Refining a nanobody against an Xre family regulator

The starting design is a nanobody modeled against an Xre family transcriptional regulator from Chitinophaga.

Target sequence: MAVGNVRNQAYIDAFGKHVKQLRNAKKLSRETVAAYAEIEVMQVYRIETGKINTTISTLLALSKALEVAPHELLNFKF

Starting nanobody: EVQLQASGGGFVQPGGSLRLSCAASGYTGNFPRVGWFRQAPGKEREFVSAIVGLSEAKTYYADSVKGRFTISRDNSKNTVYLQMNSLRAEDTATYYCAPLRPGADPSSLSAVLYWGQGTQVTVSS

Folding the sequences together gives this model.
Amino acid sequence: MAVGNVRNQAYIDAFGKHVKQLRNAKKLSRETVAAYAEIEVMQVYRIETGKINTTISTLLALSKALEVAPHELLNFKF
Amino acid sequence: EVQLQASGGGFVQPGGSLRLSCAASGYTGNFPRVGWFRQAPGKEREFVSAIVGLSEAKTYYADSVKGRFTISRDNSKNTVYLQMNSLRAEDTATYYCAPLRPGADPSSLSAVLYWGQGTQVTVSS
């Protein structure tokens, strides 16, 4: 049985902007973050530009790549 | 996947110098943690040197190369260098550079994210 997906595009956009800000503050390229997180570069791009509603597991991988606690990825004003 | 490629190897006499370069093939990004490793024929790969950090980089060296090798980085070229001075016959090996995992011991082989192609350094009289 399929249940409708909860999706809030404004929140996805804000999350993506925050990920990009953290990456830029660390002076890392998308390519480097993708390599550290073991995901595709295009996936990093899609996350940062609000094209994908990512998973909790991907959030953890990004936090390790950026060397921040997982909660810091959600620490943005919304 | 992303590979860092080592270059600049060659033949040199004992006491000579070489500078190795480490750059990503077709890739313009940066890795804050890069290590140099080497493998002599019939031996296992061993740690040589590492640089950790982009702006305030910390450097690490194996005891066997301290004082002779210097690791450095040029962020404008996204390139890491290994300056090897006072070369000895025992420095003969294939040299590899590799990106290192965040949070891992920079001197450990288990820190290596991916291995790329190496460059041969031969020191002989």

Numbering runs sequentially along each chain, not by an antibody scheme. The binder's CDR1 loop lies along the helix carrying target E31, T32, A35 and Y36 and the loop before it. CDR2 meets target K27, while CDR3 also covers target Y36 and reaches target E38 and E67.

All structures and binding effects here are computed, and none has been tested experimentally. Each round makes substitutions in the parent sequence, the best binder so far.

Problem. Binder Y27 rests on target E31, binder L54 lies against target K27, and binder R101 forms a salt bridge with target E38. Do Y27I, L54I and R101W together sacrifice predicted binding strength?

Solution. No, predicted strength is roughly preserved, and the parent stays. The variant has no reliable pose, however, so this is weak evidence that the substitutions are harmless.

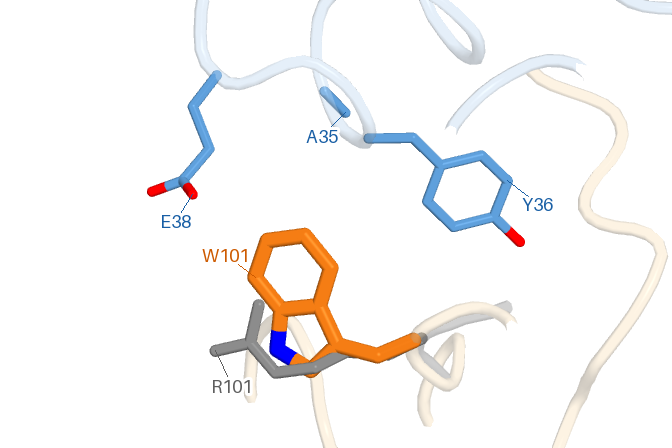
R101W near target A35, Y36 and E38, with the old side chain gray, the new one orange and target residues blue. Here and below, any dashes link polar atoms that lie close in one sampled model; the text follows the consensus of the predictions, so the two can differ.

Problem. Binder R33 pairs with target E67, binder P102 contacts target Y36 and E67, and binder G103 grazes target E67. Would dropping the R33Q, P102V, G103N variant mean missing a better binder?

Solution. No, predicted binding declines, and the parent stays. The pose is uncertain. Neutral glutamine cannot keep the salt bridge, but any of the substitutions could be responsible.

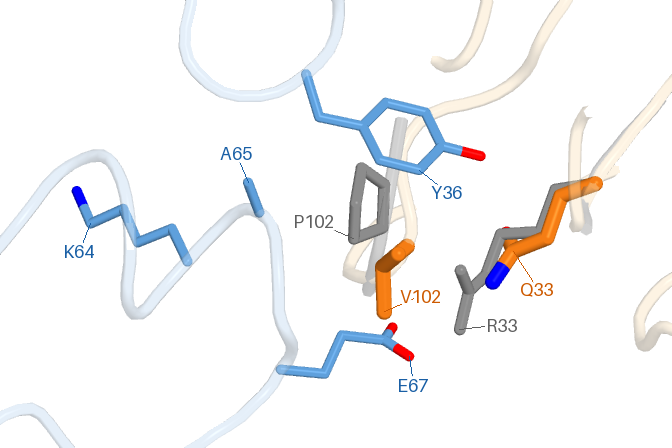
P102V and R33Q, overlaid on the parent's pose, near target Y36, K64, A65 and E67.

Problem. Binder Y27 rests on target E31, binder G29 brushes target S29 and T32, and binder E56 has no steady contact. What do Y27E, G29S and E56D do to binding?

Solution. They greatly strengthen predicted binding, and the variant becomes the parent sequence. The pose shifts. Binder S29 nestles against target L28 and S29, hydrogen bonding to the target S29 backbone and to target T32. Binder N30 trades its earlier hydrogen bonds for new ones to the backbone of target K26 and K27. Binder V2 gains target E31, and binder P32 gains target E67.

Serine's hydroxyl, which glycine lacks, plausibly anchors the loop, though its effect is not isolated. Binder D56 has no steady contact, and binder E27 sits near the like charge of target E31, so the gain may come despite that pairing.

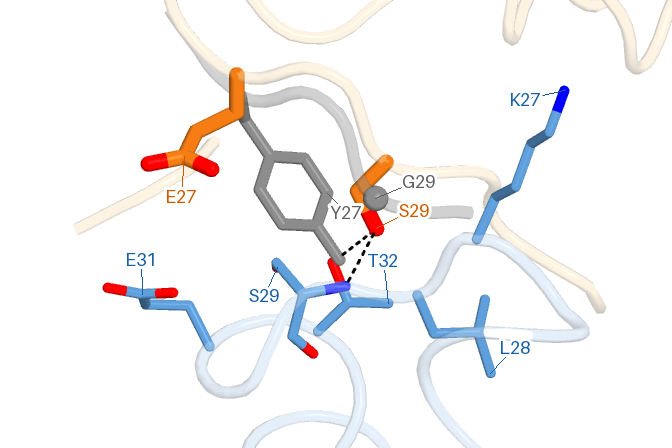
G29S and Y27E near target K27, L28, S29, E31 and T32, with the old binder overlaid on the new pose.

Problem. Binder R101 lies against target E38 and forms a salt bridge with it. Would R101E make the binder better?

Solution. Probably not; it looks far worse in the prediction and is set aside. No dependable pose emerges. Putting an acid beside target E38 likely turns attraction into repulsion, which may matter more than losing the bridge, since the earlier variant containing R101W held steady.

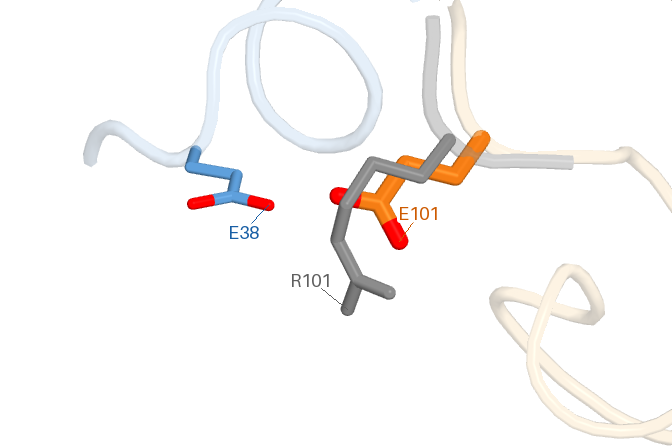
R101E beside target E38.

Problem. Binder N30 hydrogen bonds to the target K26 backbone, and its own backbone bonds to that of target K27. Does N30D sacrifice binding strength?

Solution. Yes, much of the predicted strength is lost, so N30 stays. The model cannot place the variant with confidence. Aspartate matches asparagine in size but lacks its amide hydrogens, so it probably cannot bond to a backbone carbonyl.

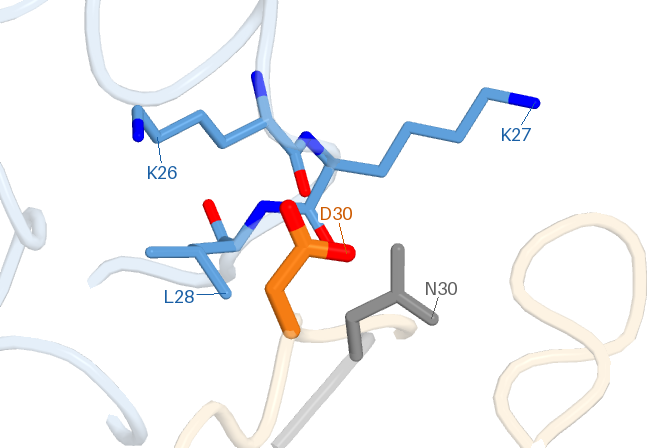
N30D, overlaid on the parent's pose, near target K26, K27 and L28.

Problem. Binder N30 still holds the backbone of target K26 and K27. Would leaving out N30E mean missing a better binder?

Solution. No, leave it out; predicted binding falls steeply. Again the pose is unresolved. Glutamate reaches farther but is no better as a hydrogen bond donor, suggesting that this site needs a donor more than an acid near the target's lysines.

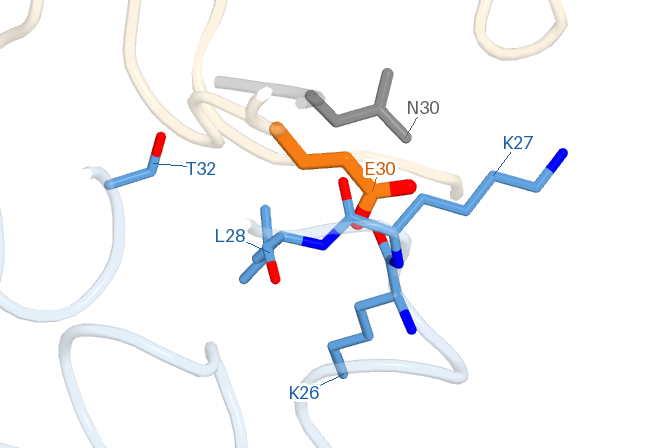
N30E, overlaid on the parent's pose, near target K26, K27, L28 and T32.

Problem. Binder P32 sits against target L28, Y36 and E67. Binder R33 contacts target Y36 and bonds to it through its own backbone, and binder R101 pairs with target E38. What do P32Y, R33Q and R101H do to binding?

Solution. They severely weaken predicted binding and are not kept. No clear pose remains. Tyrosine may crowd the space that compact proline fills, but the loss of both arginines could also contribute.

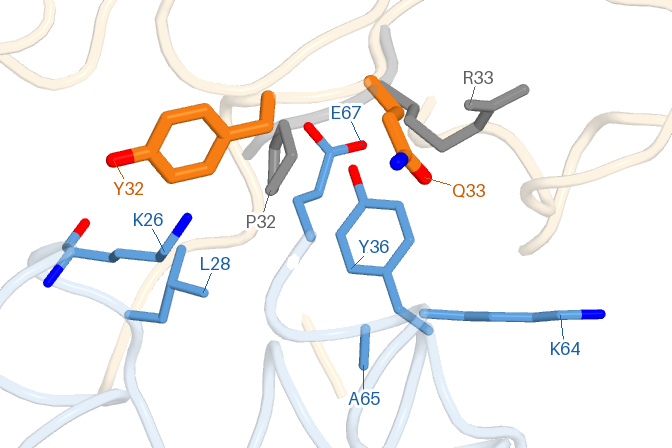
P32Y and R33Q, overlaid on the parent's pose, near target K26, L28, Y36, K64, A65 and E67.

Problem. Binder E27 is near target E31, binder S29 bonds to target S29 and T32, and binder N30 holds the backbone of target K26 and K27. Would E27Y, S29G and N30G make the binder better?

Solution. Probably not; the prediction is much worse, and the parent stands. The placement is unreliable. The glycines remove hydrogen-bonding side chains and may loosen CDR1, apparently outweighing any relief of repulsion at position 27.

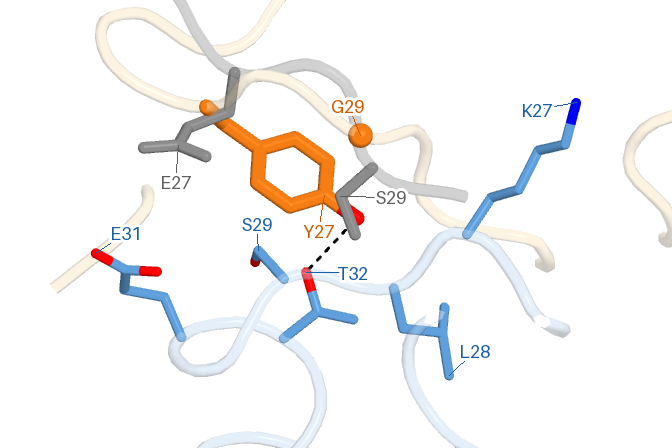
E27Y and S29G near target K27, L28, S29, E31 and T32.

Problem. Binder L54 now leans on target K26. Does L54V sacrifice binding strength?

Solution. Yes, predicted strength drops sharply, so leucine stays. The variant finds no convincing pose. Lysine's hydrocarbon stem offers a nonpolar surface, and the shorter valine may fail to reach it.

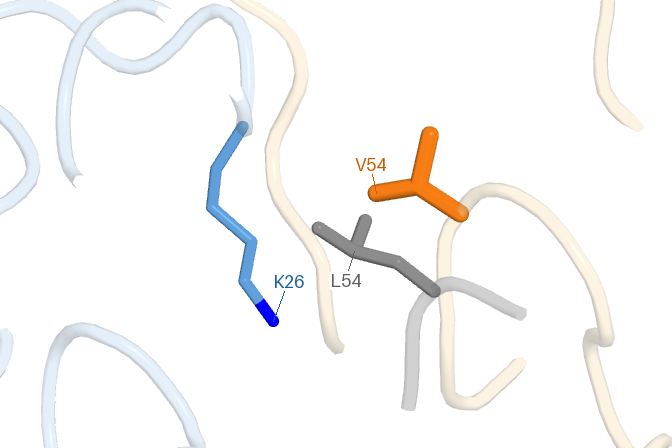
L54V beside target K26.

Problem. Binder F31 presses against target T32 and Y36. Would discarding F31N mean missing a better binder?

Solution. No, discard it; binding is predicted to be far weaker. The pose is in doubt. Small, polar asparagine probably cannot replace the broad ring covering this face of the target helix.

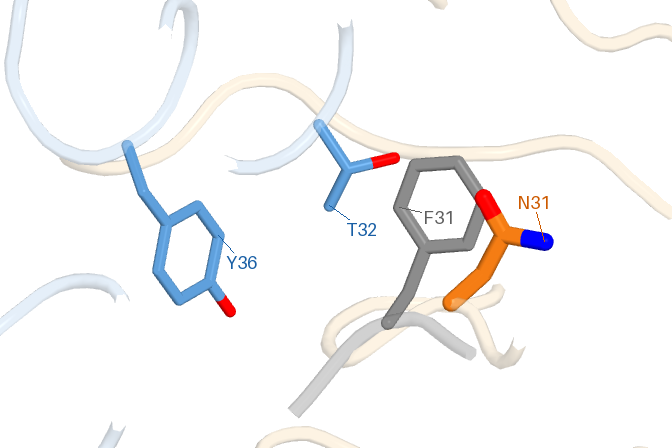
F31N beside target T32 and Y36.

Problem. Binder S29 bonds to target S29 and T32, binder P32 contacts target L28, Y36 and E67, and binder L100 skims target Y36. What do S29V, P32V and L100E do to binding?

Solution. They greatly weaken predicted binding, and the parent is retained. No trustworthy pose results. The lost hydroxyl, the lost proline rigidity and an added charge near target Y36 are all possible causes.

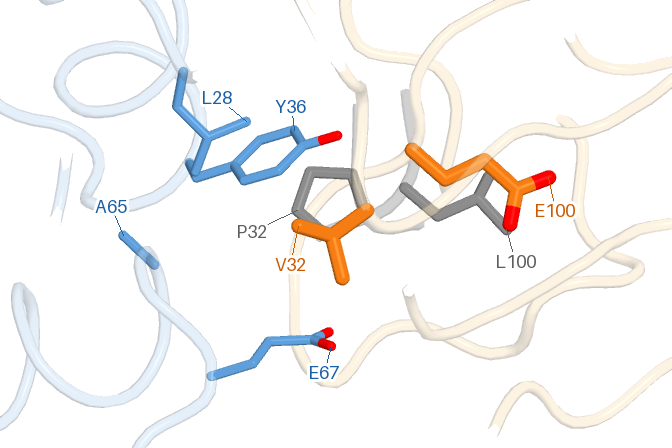
P32V and L100E near target L28, Y36, A65 and E67.

Problem. Binder S29 bonds to target S29 and T32, binder G53 lightly touches target E67, and binder L113 lies on target Y36 and E38. Would S29D, G53K and L113Y make the binder better?

Solution. Probably not; the variant looks far worse in the model and is dropped. Its pose is unsettled. Aspartate cannot donate a hydrogen bond as serine does, and the other side chains add bulk, but these effects cannot be separated.

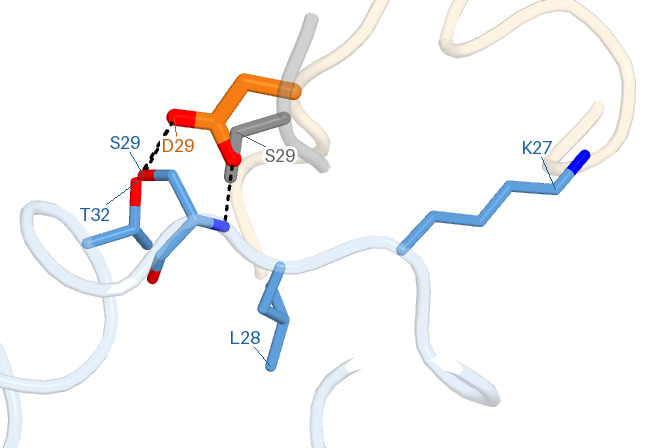
S29D near target K27, L28, S29 and T32.

Problem. Binder T28 makes only glancing contact with target K27. Does T28S sacrifice binding strength?

Solution. No, predicted strength improves, and this becomes the parent sequence. Binder S28 just brushes target S29. Binder E27 now rests on target S29, while binder S29 loses contact with target L28. Removing a methyl group may let the loop settle, though the contacts do not clearly explain the gain.

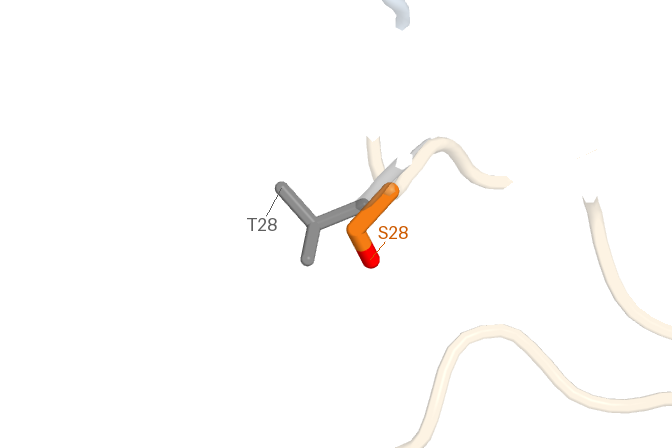
T28S, with no target residue close enough to be drawn.

Problem. Binder R33 contacts target Y36 and again forms a salt bridge with target E67. Binder R101 pairs with target E38, and binder L113 lies on target Y36 and E38. Would dropping the R33K, R101D, L113Y variant mean missing a better binder?

Solution. No, drop it; predicted binding declines steeply. There is no secure pose. Lysine keeps its site positive, whereas aspartate puts an acid near target E38. That echoes R101E, although the other substitutions may share the blame.

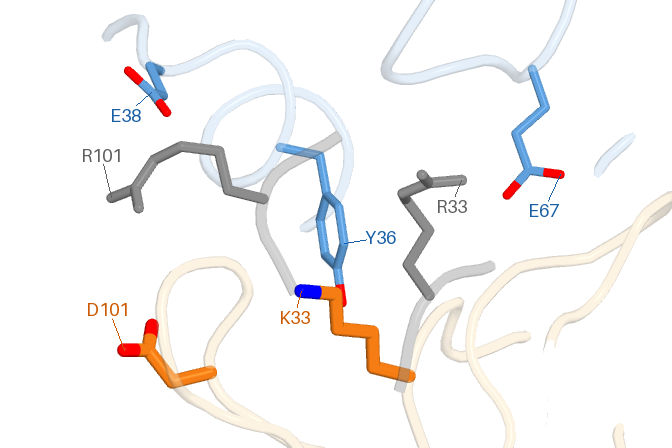
R33K and R101D near target Y36, E38 and E67.

Problem. Binder L54 leans on target K26, binder L100 skims target Y36, and binder L113 contacts target Y36 and E38. What do L54Q, L100K and L113F do to binding?

Solution. They weaken predicted binding greatly, so the parent stays. The pose cannot be trusted. Glutamine may make a poorer nonpolar partner for target K26, and phenylalanine may fit awkwardly beside target Y36, but no substitution is isolated.

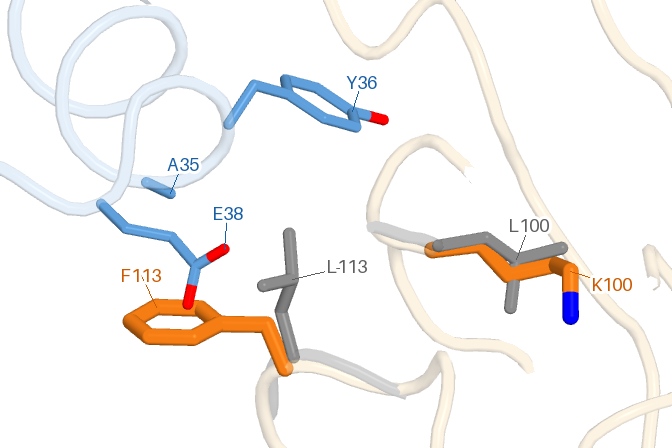
L113F and L100K, overlaid on the parent's pose, near target A35, Y36 and E38.

Problem. Binder G53 lightly touches target E67, binder P102 rests on target Y36 and K64, and binder L113 contacts target Y36 and E38. Would G53N, P102V and L113M make the binder better?

Solution. Probably, yes; predicted binding improves, and all three are kept. Binder N53 and L54 now hydrogen bond through their backbones to target E67. Binder V102 keeps proline's partners, and binder M113 lies on target A35 and Y36. Binder P99 leaves target Y36, and binder R101 loses target E38, salt bridge included.

The CDR2 bonds and methionine's flexible fit may outweigh those losses, but credit belongs to the group. P102V also appeared in a weaker prediction, so its own effect remains unknown.

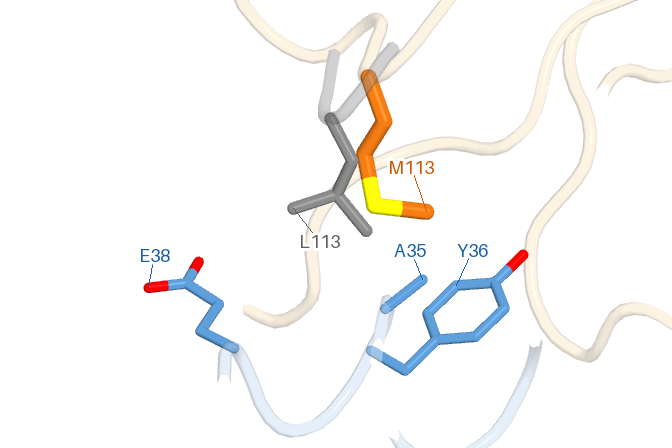
L113M near target A35, Y36 and E38.

This variant is the best overall, with a confidently modeled interface and far stronger predicted binding than the start. It carries Y27E, T28S, G29S, G53N, E56D, P102V and L113M.

Final nanobody: EVQLQASGGGFVQPGGSLRLSCAASGESSNFPRVGWFRQAPGKEREFVSAIVNLSDAKTYYADSVKGRFTISRDNSKNTVYLQMNSLRAEDTATYYCAPLRVGADPSSLSAVMYWGQGTQVTVSS

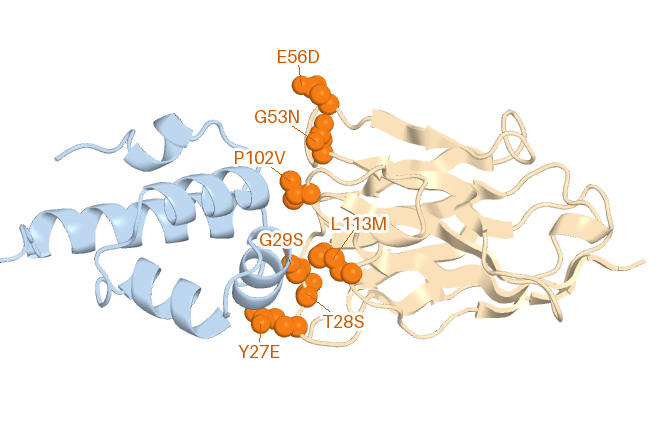
The final complex, with the target pale blue, the binder pale orange and side chains that differ from the start as orange spheres.

The predictions favor a binder that surrounds target Y36 and hydrogen bonds to the target backbone from K26 to S29. In the binder, single substitutions support serine over threonine at 28, asparagine's amide at 30, an aromatic ring at 31 and leucine's reach at 54. Grouped substitutions more tentatively support a small hydroxyl side chain at 29, proline at 32, arginine at 33, nonpolar valine at 102 and methionine at 113, and CDR2 backbone bonds to target E67.

The predictions disfavor acids at binder positions 30 and 101, although the salt bridge to target E38 appears dispensable. They also argue against a small polar residue at 31 or a shorter side chain at 54. Aromatic rings at 113 appear only in much weaker predictions, but always alongside other substitutions, so that warning is less certain.